Side-chain swaps in a minibinder against RNA 2',3'-cyclic phosphodiesterase

The target is RNA 2',3'-cyclic phosphodiesterase from Thermotoga maritima.

Target sequence: MRTFIAIDVNEEVKKQASEIIEKLMKRGFGATWVSEENMHLTLFFLGEVDEQKISEIAEHLCRRVRGFPSFSFTVKGFGYFKRKMSPRVFWLGVENTDRLMKLYEELRNELSHHGFSFEEKFVPHITIGRVKYYPDKWEKLIEDIDFPPIEVAVDRFKIYSSTLTPTGPIYKVLYECQFEGGLIRYA

Starting binder: MREMTEEERAEVEEIVEEAQEIVEEADDPDSPNALSARKILRYVEDRGGNVDFEEFELFLDIMF

The predicted pose of the binder on its target:
């Protein structure tokens, strides 16, 4: 299964992100927009992993972070990645990340025992759309877009499978690790 | 893993070339664009230039 690890965002972030998406659509941007159900903060992309190895990883990750203190991060700001002169991805910024970075490093260290290496800097963000087409002078058309600071409480993470379809990716929860409550296996 | 089509291989090569240019031209190596470009280069390098195209698309979608 194509597998990744992520933290869900809250309903307030999803609602505000949907308002930005609608504004971008009205301004002539076309994208594979991220549905509210699929909005999250990605921690790790693991790639293709068999079901037995995913189960082992989930148990070890969750044991590693047993009793990790609940914390918050702040979703704030609007940005993009571009290649050459074209926008490719729109995203929301993430601040107040000290505890998030500590969680990331604990999980990264555990994953290294399972054959996964993550050496590039972790830059947390929330993707809201992958751009397909855009208007002339698009940089000017996004200058007034911003995202108000919204706190997101974190007491767990999820392990997802991903499947690419003609209409975009479908994410399914395989496992949930609650810092206090332990591991939950889904269907 | 199936072999990439000629079009898919050309697309991967173009993405890699663009990522290399971003890294080479970056004033700040820790800028968001430079970091993203290095993640792409690392992904491809770890696979010896021989990526599964569907996985690569999911990697781009999930990470960027």

None of these binders has been made or tested, so every structure and outcome is a computed prediction.

Problem: Is L58K, in the binder's third helix, worth pursuing for binding?

Solution: No, it is predicted to bind worse. The leucine rests against target R2, S162 and L164, whereas the lysine variant has no reliable bound position. A positive charge beside target R2 may be repelled. The starting design remains the current lead.

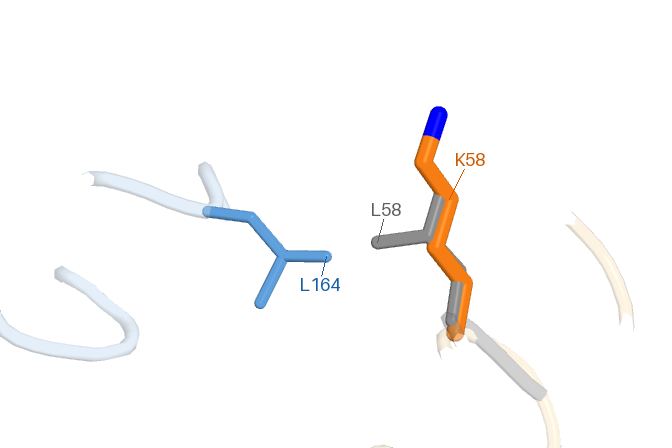
L58K near target L164, with the old binder overlaid on the new pose, the old side chain gray, the new one orange and the target residue blue. In every panel, a dashed line is a polar contact in that particular model; some don't hold up in repeat predictions, and the text doesn't count them.

Problem: With N33E in helix 2 and F64I at the C-terminus, does the binder become less sticky?

Solution: No, it is modelled as stickier. E33 settles against target F81, which the asparagine only grazes. The backbone at position 64 trades its hydrogen bond to target R130 for bonds to H125 and T127, suggesting a reseated tail. Either swap could be responsible, and both enter the current lead.

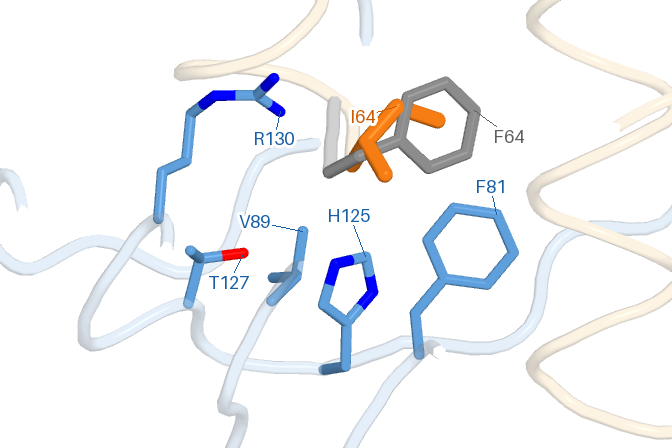
F64I among target F81, V89, H125, T127 and R130.

Problem: Is I64T, at the binder's last residue, likely to make it stickier?

Solution: No, it is predicted to be less sticky. Threonine hydrogen-bonds to target R130, but the backbone bonds to target H125 and T127 disappear. A small polar side chain may seat the tail less well. I64 stays.

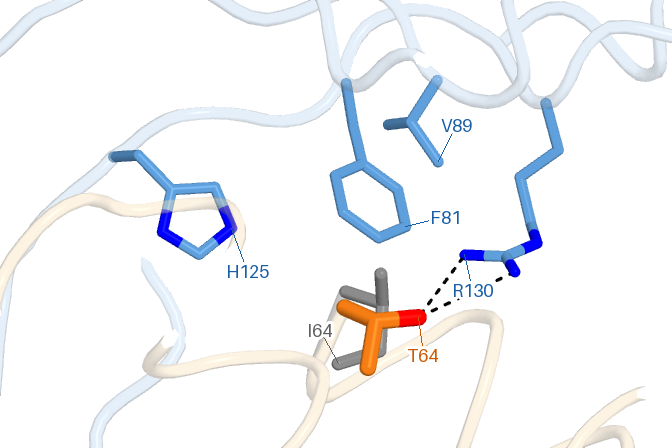
I64T with target F81, V89, H125 and R130.

Problem: What is the verdict on E33M in helix 2 with E57M in helix 3?

Solution: Neutral, by prediction. M33 keeps contact with target F81 and adds K82, while M57 only brushes target L164, where the glutamate sits snugly. Binder D30 also loses its salt bridge to target K121. Gains and losses may cancel, and neither swap is kept.

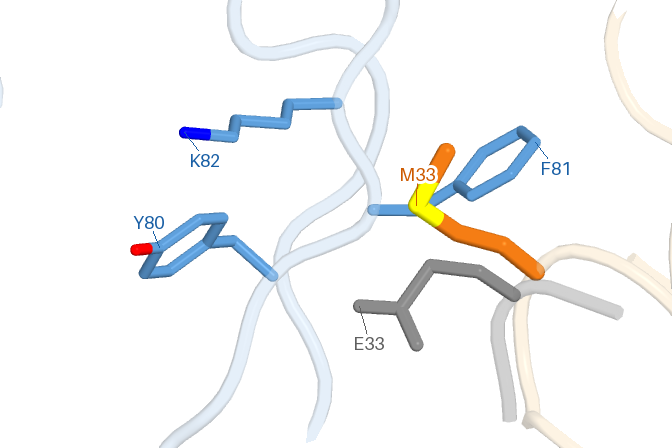
E33M beside target Y80, F81 and K82.

Problem: Can I order L58E, in helix 3, without worrying about losing binding?

Solution: As far as predictions go, yes: binding should hold steady. Glutamate keeps the leucine's contact with target L164 and gives up T163, but forms a salt bridge with target R2 and a hydrogen bond with S162. These bonds may offset lost hydrophobic contact, and the contrast with lysine suggests that charge matters here. The current lead keeps L58.

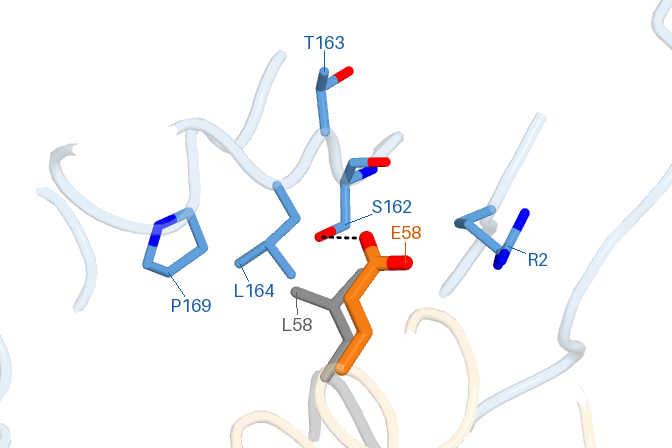
L58E with target R2, S162, T163, L164 and P169.

Problem: Hypothetically, would E18Y in helix 1 make binding worse or better?

Solution: Worse, as computed. The glutamate forms a salt bridge with target R83. Tyrosine touches target F81, R83 and R88 and hydrogen-bonds to R88, but the broader contact apparently cannot replace the charge pair. E18 stays.

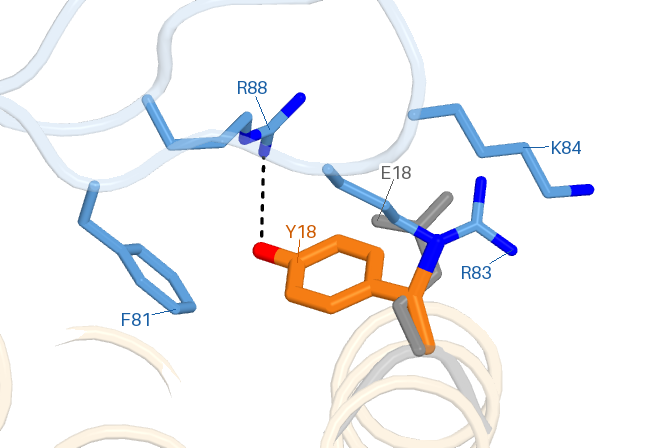
E18Y among target F81, R83, K84 and R88.

Problem: Is the E55V variant, in helix 3, worth pursuing?

Solution: No, its predicted binding is far worse. E55 lies along target R2 and F45 and hydrogen-bonds to the backbone of target E48, despite their like charges. With valine, no dependable pose emerges. Its short, branched side chain probably supplies neither the reach nor the bond, and the swap is dropped.

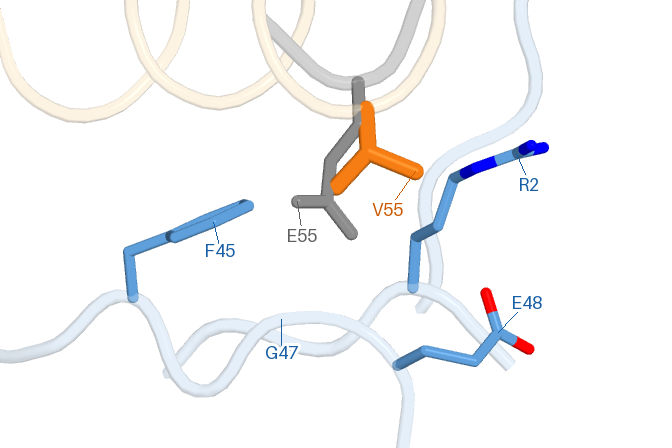
E55V near target R2, F45, G47 and E48.

Problem: With E55L at that same position, does the binder become less sticky?

Solution: Yes, it is expected to be less sticky. Leucine contacts target R2, F45 and G47 but cannot bond to the E48 backbone, and binder D52 loses its salt bridge to target R2. Greater reach may explain why leucine suffers less than valine. E55 stays.

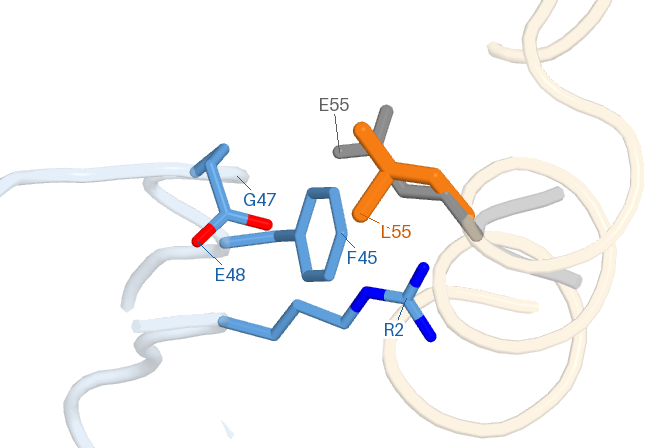
E55L near target R2, F45, G47 and E48.

Problem: Is E21Y, in helix 1, likely to make the binder stickier?

Solution: No, the modelled binding weakens. Tyrosine leans on target K84, which the glutamate hardly reaches, and binder E14 and E17 gain salt bridges to target R83. However, binder D30, R42 and E54 lose packing against target K121, E119 and L164, respectively, which may outweigh those gains. E21 stays.

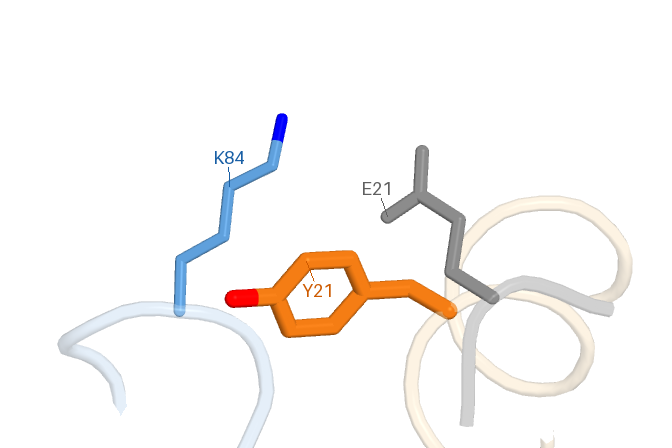
E21Y beside target K84.

Problem: What is the verdict on E11Y, earlier in helix 1?

Solution: Beneficial, by prediction. Neither side chain holds a lasting contact with the target. Elsewhere, binder S36 meets target F81, while binder D30 and E54 lose packing against target K121 and L164. The contacts do not explain the gain in this trial. Y11 joins the current lead.

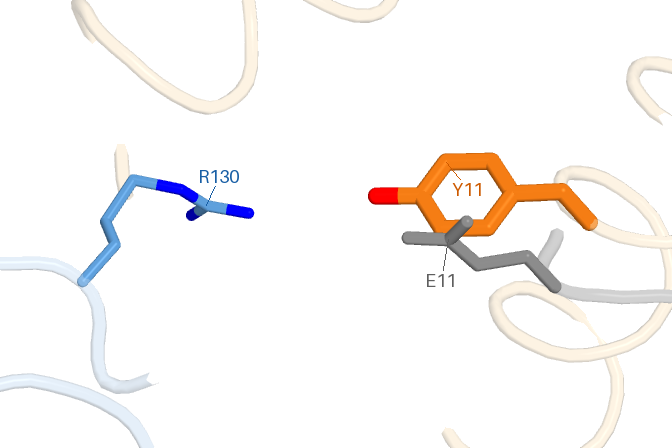
E11Y shown with target R130.

Problem: Can I order I64Y, at the C-terminus, without worrying about losing binding?

Solution: No, binding is predicted to drop sharply. In the current lead, I64 touches target F81 and its backbone bonds to target T127. The tyrosine variant cannot be placed with confidence, perhaps because this spot accommodates a hydroxyl-bearing ring poorly. I64 stays.

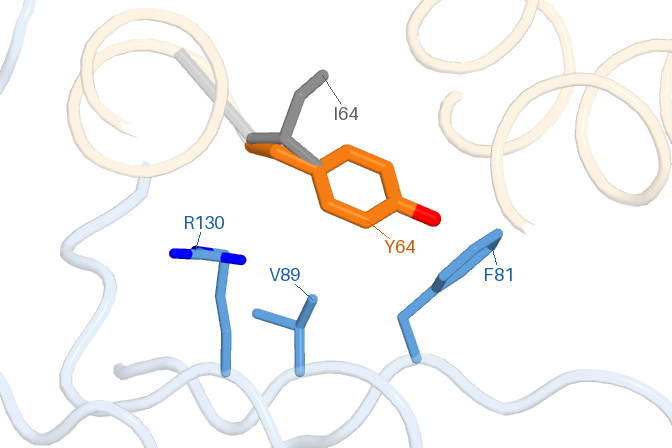
I64Y with target F81, V89 and R130.

Problem: Would E3P in the N-terminal loop, with D61I in helix 3, make binding worse or better?

Solution: Better, as computed. Position 3 has no persistent target contact either way. D61 forms a salt bridge with target R130, whereas I61 bonds to R130 through its backbone and rests on target P169, a suitable nonpolar partner. Binder E25 also gains a salt bridge to target R83. The trial does not separate the swaps, and both join the current lead.

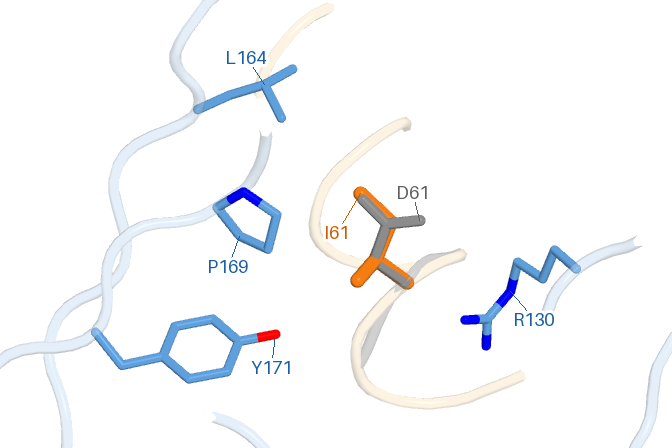
D61I among target R130, L164, P169 and Y171.

Problem: Is D30R, in the loop before helix 2, worth pursuing?

Solution: Not for binding, which is predicted to be about unchanged. The aspartate's salt bridge to target K121 vanishes and arginine finds no stable partner, so that bridge seems dispensable. The current lead keeps D30.

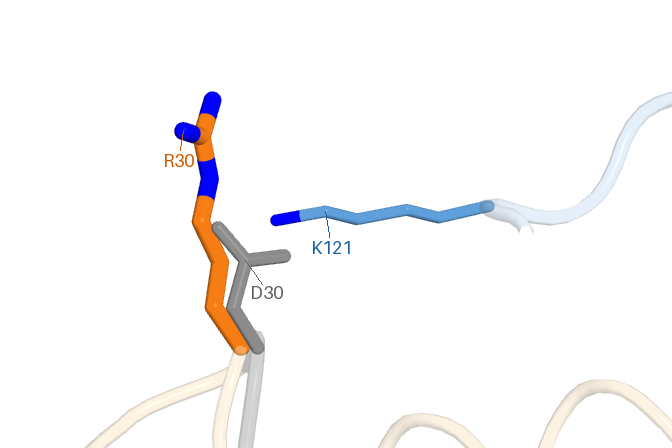
D30R near target K121.

Problem: With R42K in helix 2 and L58W in helix 3, does the binder become less sticky?

Solution: Yes, far less sticky in the prediction. K42 retains contact with target E119 and forms a salt bridge with it. W58 leaves target T163 and L164 for T3 and G47, and binder E25, R38 and D52 lose salt bridges to target R83, E120 and R2, respectively. The bulky ring may displace the binder, though neither swap can be blamed alone. Both are dropped.

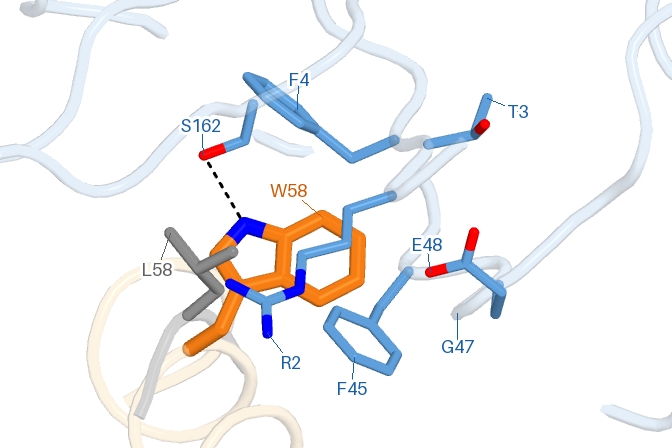
L58W with target R2, T3, F4, F45, G47, E48 and S162.

Problem: Are I22T in helix 1 and I64F at the C-terminus likely to make the binder stickier?

Solution: No, computed binding is about the same. T22 replaces packing against target R83 with a hydrogen bond. The backbone at 64 keeps its bond to target T127 and exchanges H125 for R130. Phenylalanine seems tolerable in this pairing, which cautions against crediting the earlier gain to F64I alone. Neither swap is kept.

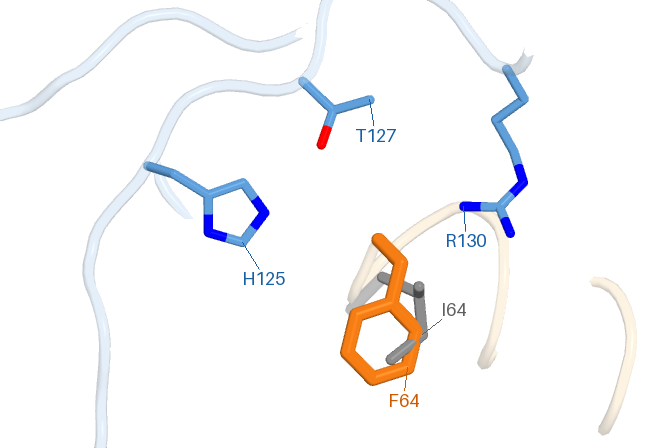
I64F beside target H125, T127 and R130.

Problem: What is the verdict on V51P, in the loop before helix 3, with E57L in that helix?

Solution: Neutral, as modelled. Position 51 makes no regular target contact with either residue. Leucine at 57 touches target L164 as glutamate does, suggesting that this contact needs no charge. The current lead is unchanged.

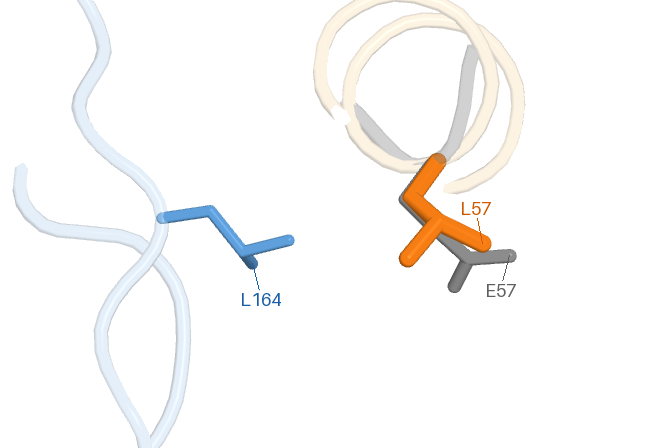
E57L beside target L164.

Problem: Can I order L35M, in helix 2, without worrying about losing binding?

Solution: Yes, in that binding is expected to hold steady. Methionine lies against target K121 and V123 just as leucine does, and seems an equivalent hydrophobic partner. The swap is not carried forward.

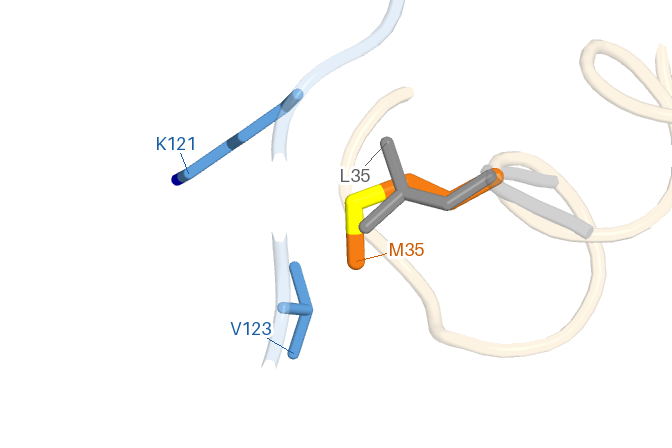
L35M with target K121 and V123.

Problem: Hypothetically, would L35I at that same position make binding worse or better?

Solution: Slightly better, by prediction. Isoleucine also contacts target K121 and V123, while binder D30, P32 and R38 gain packing against target K121, V123 and E120, respectively. Its different branching may let the neighbours sit closer. I35 joins the current lead.

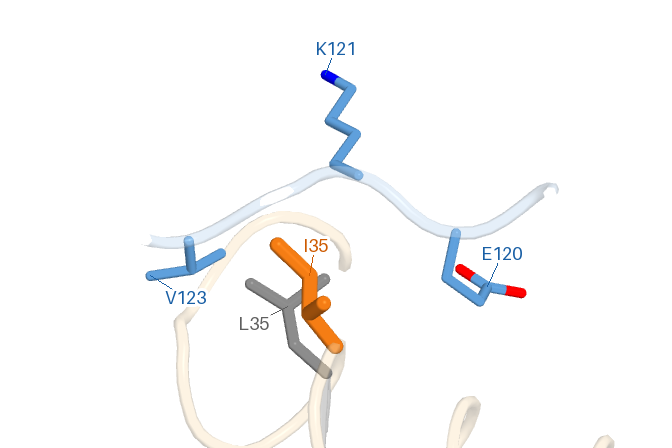
L35I with target E120, K121 and V123.

The best design overall carries E3P, E11Y, N33E, L35I, D61I and F64I. It is predicted to bind far better than the start, with a confidently modelled interface.

Final binder: MRPMTEEERAYVEEIVEEAQEIVEEADDPDSPEAISARKILRYVEDRGGNVDFEEFELFLIIMI

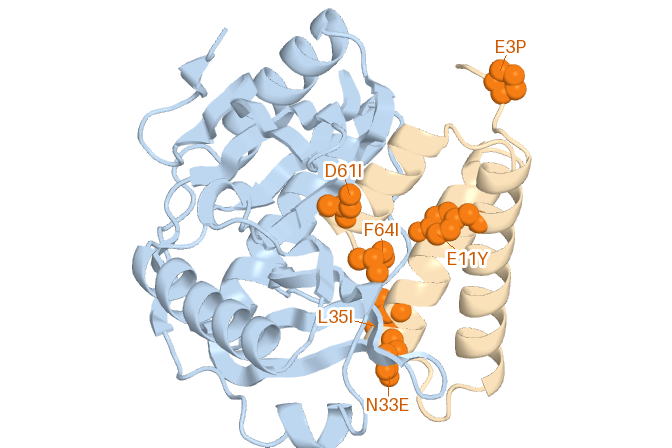
The whole final complex, with the target pale blue, the binder pale orange and side chains that differ from the start as orange spheres.

The predictions favor a binder whose third helix lies across the target's strands around F45. Binder F59, I62 and M63, with Y43 from helix 2, supply largely hydrophobic contact there, although no trial varies them. Position 55 does best with glutamate, which both packs and bonds to the backbone of target E48. Position 58, beside target R2, accepts leucine or glutamate. At the tail, the favored design has isoleucine at 61 and 64, with backbone bonds to target R130, H125 and T127, though each arrives with a second swap and phenylalanine also appears acceptable at 64.

Around this core, the predictions favor glutamates at binder 18 and 21, facing the target's basic R83 and R88 patch, and a hydrophobic residue at 35, with isoleucine slightly ahead. Binder E33 rests on target F81, and binder R38, K39 and R42 face the acidic target E119 and E120. Binder positions 30 and 57 look tolerant, and Y11 helps for no evident reason.

By these predictions, the binder should avoid tyrosine at 18, 21 or 64, threonine at 64, valine or leucine at 55, lysine at 58, and tryptophan at 58 combined with lysine at 42.